The starting design was an antibody Fv set against a bacterial MIP18 family-like domain-containing protein.

Target sequence: MKQFVPLKLDDSENHEKPVQQELPPSDAPVVDRIIANIKTVYDPEIPVDIFSLGLIYSVRFYEETKKAEVVMTLTSPGCFAAGMIPGQVEQKVLEVPEVETVHVELTFDPPWDKSMMSEAAKLELGFW

Starting design: VH: QVQLQQSGTELKKPGASVKISCKATGYTFTSLIIEWIKQRPGHGLEWIGEILIYSGEANYNENFKGKATFTANTSSNTVYMQLSSLTSEDSAVYYCARKRRFKGLQYWGQGTLVTVSA VL: DIVMTQSQKFMSTSVGDRVSVTCKASQNVFDWLAWYQEKPGQSPKTLIYSTSYRYSGVPDRFTGSASGTDFTLTITNVQSEDLAEYFCQQHYEYPYTFGGGTKLEIK

Co-folded model of the target and the binder:
């Protein structure tokens, strides 16, 4: 029987493991289900999901073509996330049954800043 | 206390290679990024690159591609930097440092002096 | 590559004075700027991250600020132990370049 996952974090700073989020019901709007899947993607350097970090600028789903479009950013262009996160977002969006194709656009306009994080993420990272 | 302990001083001849270690102790890490920095007297600090220990992914300064290679032993939280085809230009103190996203280089190793002479 | 320029390589000051070490980025690095202190015979130590945040244990007399791409480390009430070389580094874009350093001498 698997043990409860400890709240002990992955570095010497005070970190809680991300709380696993419940998925929306299968009859929720497609965009809501896309966003829920995107919330399962974590930054490789920061124990916070990329939606809470404020990295997602827009999500659209086109019913006629079954295409999803995601516009996103990164905390900076020079990071390990640049080679990892866009592909992970693409993979998670394609897990939504209605989505046949996805385009993930990476932009730094507007540039990301710390104010784009959720209040919970700011508190967890020590930026209040 | 978190410490980055580097291997000791190296004296090498031109054309040889050297492998410097950097061991992180004091905490259990699930995400550990180590940067390597070169310091020559009078030349300041030069970023060599970084490695994400648990994936083995690395990003190198273009000026050090082919010169420096990073590897890791995740079970011991140890990173290695190998410098190949040594020349007198490689004589320097080399630092490892733990990067925190948003917080720069949180901990620095004590440095490893490499001297290359004929 | 983003060039980080510390135009003053040497500065001299007295105990109790106020001194400012400057660092200019060739491109916008936003707040991805850190300041390091290297005392004689010691490895570097991080003073400031994200432009203006002090690491725990760093005295309040060290402050970081910026105007656009011009970054400043200000030391008030300079102490004799502040004899060091000070470096900036940007973490915005690869390669993560350093400034050339500023050696602070205490008279």
């Amino acid at each position: 029987m698997k043990q409860f996952v400890p709240l002990k974090l992955d570095d010497s700073e005070n970190h809680e493991k991300p709380v696993q989020q419940e998925l929306p019901p299968s009859d929720a709007p497609v965009v809501d289900r896309i966003i829920a899947n995107i919330k399962t993607v974590y930054d490789p350097e920061i124990p916070v999901d990329i939606f809470s970090l404020g990295l997602i600028y827009s999500v659209r789903f086109y019913e006629e073509t079954k295409k999803a479009e995601v516009v996103m950013t990164l905390t900076s262009p020079g990071c390990f996330a640049a080679g990892m996160i866009p592909g992970q977002v693409e993979q998670k969006v394609l897990e939504v049954p209605e989505v046949e194709t996805v385009h993930v656009e990476l932009t730094f306009d507007p540039p990301w800043d710390k104010s784009m994080m959720s209040e919970a993420a700011k508190l967890e990272l020590g930026f209040w | 206390q978190v410490q980055l302990q580097q291997s000791g001083t190296e004296l090498k001849k031109p054309g040889a290679s050297v492998k410097i270690s950097c061991k992180a102790t004091g905490y259990t890490f699930t995400s550990l990024i180590i940067e390597w920095i070169k310091q020559r007297p009078g030349h300041g600090l030069e970023w060599i690159g970084e490695i994400l220990i648990y994936s083995g992914e690395a990003n190198y300064n273009e000026n050090f591609k082919g010169k420096a290679t990073f590897t890791a032993n995740t079970s011991s939280n140890t990173v290695y930097m190998q410098l190949s085809s040594l020349t007198s230009e490689d004589s320097a103190v080399y630092y490892c440092a733990r990067k925190r996203r948003f917080k720069g280089l949180q901990y620095w190793g004590q440095g490893t002096l490499v001297t290359v002479s004929a | 590559d983003i060039v980080m320029t510390q135009s003053q390589k040497f500065m001299s000051t007295s105990v109790g004075d106020r001194v400012s070490v400057t660092c200019k980025a060739s491109q916008n690095v936003f707040d991805w700027l850190a300041w390091y202190q290297e005392k004689p015979g010691q490895s570097p130590k991080t003073l400031i991250y994200s432009t203006s945040y002090r690491y725990s244990g760093v005295p309040d007399r060290f402050t970081g600020s910026a105007s656009g791409t011009d970054f400043t480390l200000t030391i008030t009430n300079v102490q004799s132990e502040d004899l060091a070389e000070y470096f900036c580094q940007q973490h915005y874009e690869y390669p993560y370049t350093f400034g050339g350093g500023t050696k602070l001498e205490i008279k």

All structures and outcomes here were computed, and none was tested in the laboratory. Residues are numbered sequentially along each chain, not by an antibody scheme. Binder residues carry the prefix VH or VL, and unprefixed residues belong to the target.

The Fv sat mainly over target loops. VH K99 and VH R101 formed salt bridges with E45, while VH I33 and CDR-H2 gathered around F80. VH F102 lay against a largely hydrophobic patch that included I46, W112 and F127. CDR-L3 followed the loop from S76 to C79, and VL D31 paired with K114. This design was the first reference, meaning the best so far, from which each candidate was made and against which it was judged.

## Candidate 1: VL E93->Y

The swap VL E93->Y, in CDR-L3, was predicted to boost binding. The glutamate had only grazed P77 and G78, whereas the tyrosine rested against P77. Aromatic rings stack well on proline, which probably suited this uncharged stretch of loop better than a carboxylate did. The candidate became the reference.

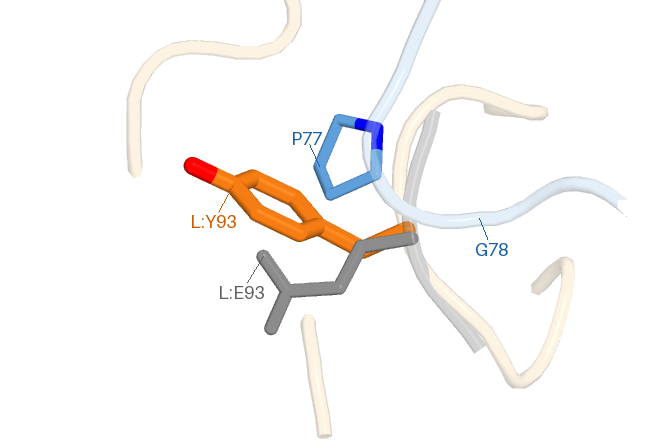
VL E93->Y beside P77 and G78, with the old side chain in gray, the new one in orange and target residues in blue. In every panel, a dashed line is a polar contact in that particular model; the text goes by what most predictions agree on, which may be fewer bonds.

## Candidate 2: VL D31->G

With VL D31->G in CDR-L1, predicted affinity was lower. The aspartate had formed a salt bridge with K114, and glycine made no lasting contact. Losing the charge pair was the likely cost, although glycine may also have loosened the loop. The aspartate stayed.

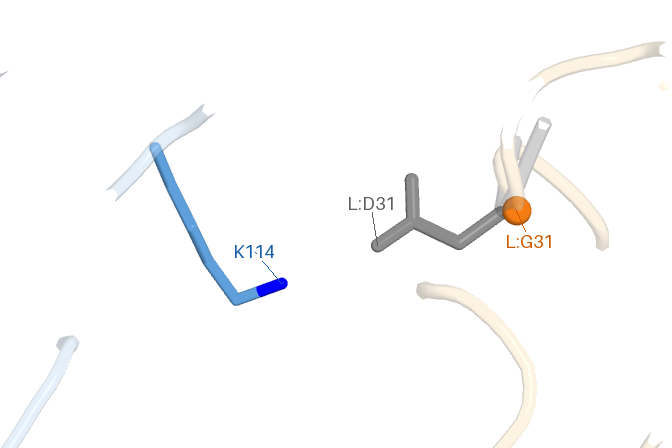
VL D31->G and the target's K114.

## Candidate 3: VH L52->K

VH L52->K, in CDR-H2, scored below the reference and was dropped. Both side chains lay against F80, so the contacts alone did not explain the difference. Possibly the branched, nonpolar leucine covered the ring better than a flexible lysine, whose charge is costly to shield from water.

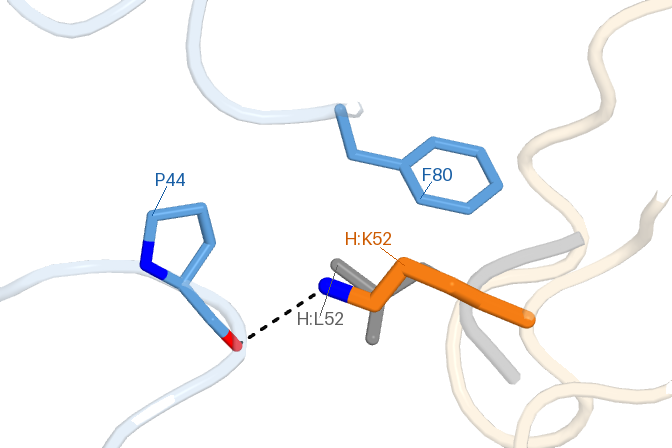
VH L52->K with the target's P44 and F80.

## Candidate 4: VH R101->K

Predicted affinity was higher after the CDR-H3 swap VH R101->K. The arginine had lain along E45 and I46, forming a salt bridge with E45 and hydrogen bonds to T75 and S76. Lysine gave up the bond to S76 but kept the rest, settled against D43 and T75, and added a salt bridge with D43. VH L52 also gained contact with P44.

Because the charge was unchanged, the benefit probably came from shape, with the compact amine fitting between the acidic side chains better than the broad guanidinium group. This candidate became the reference.

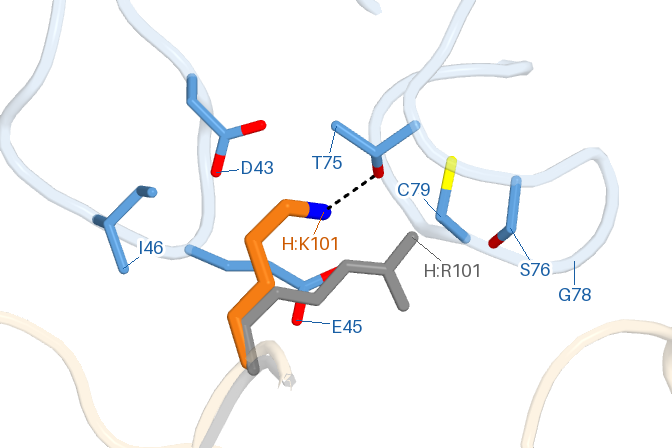
VH R101->K among D43, E45, I46 and neighbouring target residues, including T75 and S76.

## Candidate 5: VH F102->R

The next CDR-H3 swap, VH F102->R, scored far below the reference. Phenylalanine had nestled among I46, T75, W112, K114, L125 and F127. Arginine kept W112 and reached W128, but abandoned most of the patch and brought a positive charge close to K114.

VL D31 lost its salt bridge with K114, which now took a hydrogen bond from VL Y53, and the contacts of VH L52 with P44 and VH K101 with D43 loosened. Lost hydrophobic burial and charge repulsion plausibly acted together. The phenylalanine was retained.

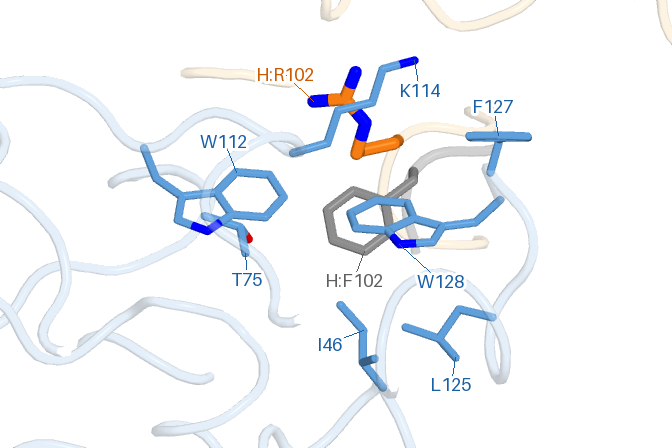
VH F102->R with the surrounding target residues, including W112, K114, L125, F127 and W128.

## Candidate 6: VH N59->G

VH N59->G, in CDR-H2, was predicted to diminish binding sharply. In the reference the asparagine touched F80, and glycine left nothing in its place. VH L52 lost P44, while VH S31 gained E45. The drop was large for so modest a contact, suggesting that the asparagine also helped hold CDR-H2 in shape. The swap was not kept.

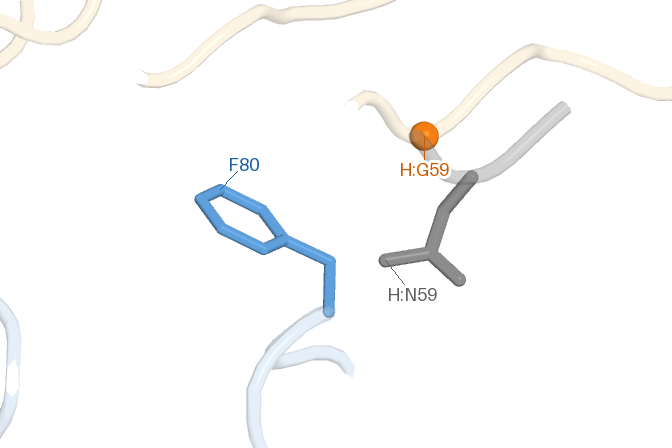
VH N59->G and the target's F80.

## Candidate 7: VL Y53->D

The candidate carrying VL Y53->D, in CDR-L2, scored below the reference. The tyrosine had no persistent target contact in that reference. The aspartate merely brushed K114, and the salt bridge between VL D31 and K114 disappeared. A second acid may thus have disturbed an existing pair without forming a good one of its own. The reference was unchanged.

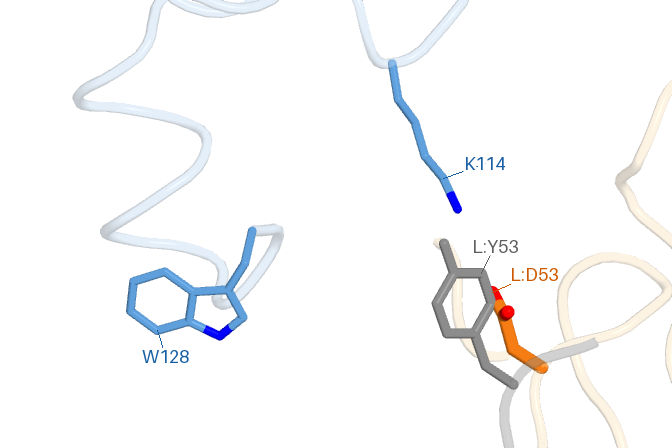
VL Y53->D with the target's K114 and W128.

## Candidate 8: VH I33->R and VL Y93->W

Combining VH I33->R in CDR-H1 with VL Y93->W in CDR-L3 gave a much lower predicted affinity. The isoleucine had touched both E45 and F80. Arginine left F80 and formed a salt bridge with E45, while VH K99 and VH K101 both lost theirs, and VH L52 lost P44.

On the VL side, tryptophan kept P77 and added G78, VL Y49 and VL Y53 met F127, and the VL Y92 backbone bonded to S76. Crowding of positive charges around E45 was a plausible cause of the decline, but neither swap was tested alone. Both were discarded.

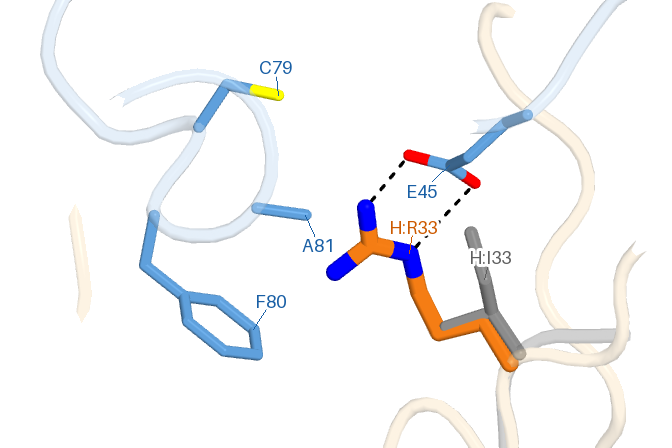
VH I33->R with the target's E45, C79, F80 and A81.

## Candidate 9: VL Y96->I

VL Y96->I, in CDR-L3, was predicted to diminish binding. The tyrosine had rested on G78 and hydrogen-bonded to its backbone. Isoleucine, shorter and lacking a hydroxyl, no longer engaged the target, and VH L52 slipped from P44. Glycine leaves its backbone exposed, so this site apparently called for reach and a polar tip. The tyrosine remained.

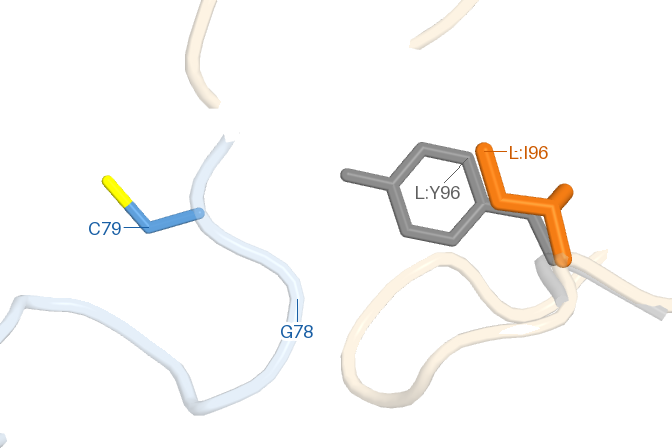
VL Y96->I beside the target's G78 and C79.

## Candidate 10: VL W32->F and VL Y49->W

Together, VL W32->F in CDR-L1 and VL Y49->W in the framework scored above the reference. At VL position 32, phenylalanine preserved the tryptophan's contacts with T75 and S76 and added W112. At VL position 49, where tyrosine had not consistently met the target, the larger tryptophan lay against G126 and F127.

VL Y53 also gained F127 and VH S31 gained E45, while VH F102 gave up I46 and K114, and VH L52 gave up P44. Broader aromatic coverage of W112 and the target's C-terminal end probably outweighed those losses, though the credit could not be divided between the swaps. Both were carried forward in the new reference.

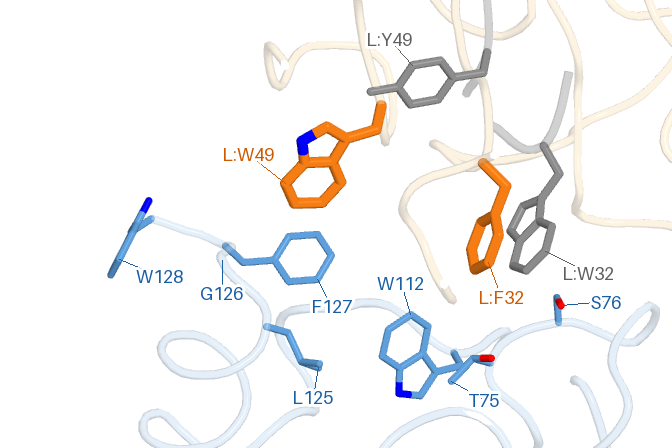
VL W32->F and VL Y49->W with T75, S76, W112 and the target segment from L125 to W128.

## Candidate 11: VH R100->K

VH R100->K, in CDR-H3, left predicted affinity essentially unchanged. Neither side chain held a contact with the target, and the positive charge was conserved, so there was little to gain or lose. The reference kept its arginine.

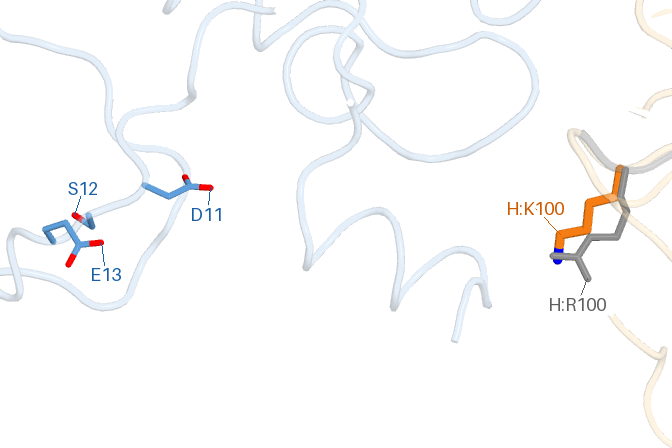
VH R100->K with the target's D11, S12 and E13.

## Candidate 12: VH Y27->V

For VH Y27->V, in CDR-H1, predicted affinity was lower. Neither residue engaged the target directly, but nearby contacts rearranged. VH S31 lost E45, and VH I33 and VH E50 lost F80. In exchange, VH L52 met A81, VH N59 met F80, and VL Y94 bonded to the F80 backbone. An aromatic residue here commonly supports CDR-H1, so the small valine may have let the loop shift. The swap was set aside.

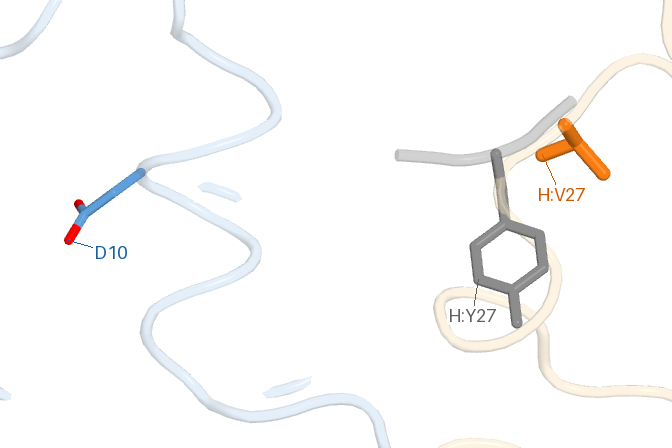
VH Y27->V and the target's D10.

## Candidate 13: VL W49->K

The framework swap VL W49->K scored far below the reference. Tryptophan had covered G126 and F127, but with lysine the complex could not be placed reliably, so no new contacts could be read. A flexible, charged side chain was presumably a poor substitute for a flat ring on this nonpolar surface. The tryptophan was kept.

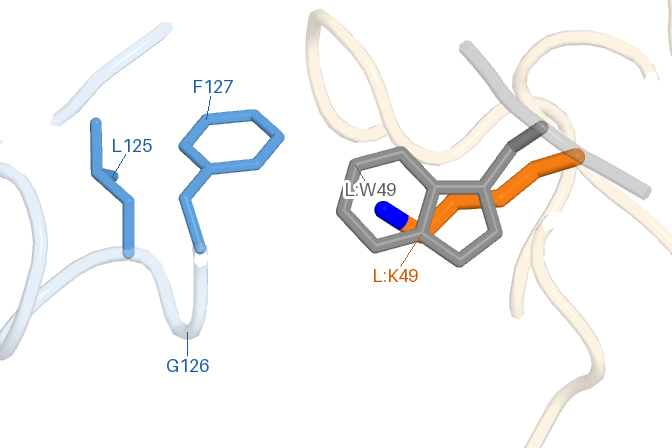
VL W49->K with the target's L125, G126 and F127.

## Candidate 14: VH Y27->W and VH R100->V

Pairing VH Y27->W in CDR-H1 with VH R100->V in CDR-H3 scored about level with the reference. Neither position made a lasting target contact before or after. The result fitted the idea that VH position 27 needed an aromatic ring for support and that VH position 100 was tolerant, although opposing effects could have cancelled. Neither swap was adopted.

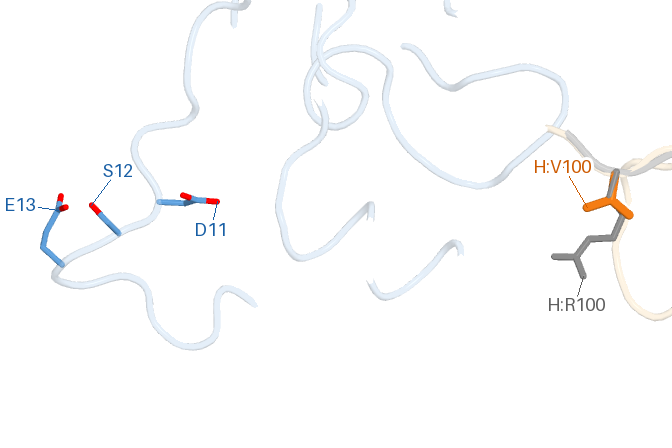
VH R100->V with the target's D11, S12 and E13.

## Candidate 15: VL W49->L

VL W49->L, in the framework, was predicted to diminish binding greatly. Leucine did not maintain the contacts with G126 and F127, and the Fv shifted on the target. VL Y53 lost F127, and VH K101 lost D43 along with its salt bridge there. VH N59 gained F80, while VH E50 moved near the like-charged E45. Since leucine and lysine both fared poorly, the position seemed to need a broad aromatic face, beyond hydrophobicity alone. The reference stood.

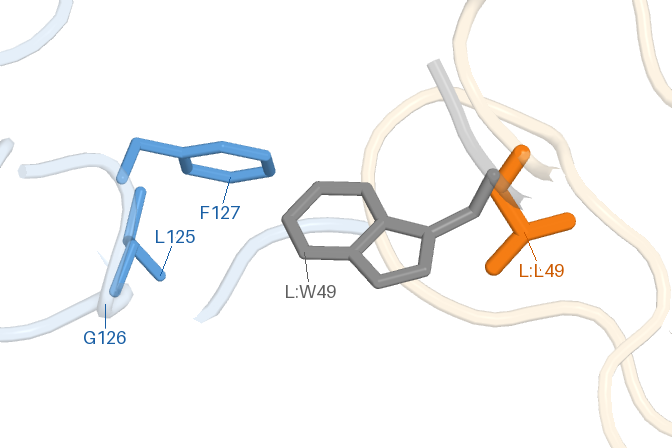
VL W49->L with the target's L125, G126 and F127.

## The final design and what the target favored

Candidate 10 was the best overall, carrying VH R101->K, VL W32->F, VL Y49->W and VL E93->Y. It scored far above the starting design, and its interface was predicted with confidence.

Final design: VH: QVQLQQSGTELKKPGASVKISCKATGYTFTSLIIEWIKQRPGHGLEWIGEILIYSGEANYNENFKGKATFTANTSSNTVYMQLSSLTSEDSAVYYCARKRKFKGLQYWGQGTLVTVSA VL: DIVMTQSQKFMSTSVGDRVSVTCKASQNVFDFLAWYQEKPGQSPKTLIWSTSYRYSGVPDRFTGSASGTDFTLTITNVQSEDLAEYFCQQHYYYPYTFGGGTKLEIK

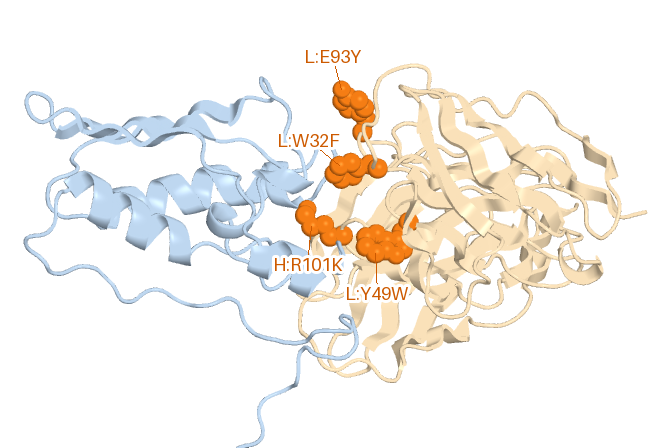
The final complex, with the target in pale blue, the binder in pale orange and side chains that differ from the start as orange spheres.

The predictions favored aromatic cover over the target's nonpolar surfaces: VH F102 against W112, L125 and F127, VL W49 against G126 and F127, and VL Y93 against P77. VL F32 accompanied these near W112, though its own contribution was never isolated. Polar groups were preferred where they had specific partners, with lysine at VH 101 between D43 and E45, aspartate at VL 31 facing K114, and the hydroxyl of VL Y96 at the G78 backbone.

Around F80, the predictions favored keeping VH L52 and VH N59, and probably VH I33. Behind the interface, VH 27 appeared to need an aromatic residue, while VH 100 seemed permissive. The changes to avoid were positive charge on the nonpolar patches, a second acid beside K114, smaller side chains at these contact or support positions and, less certainly, another basic residue competing for E45.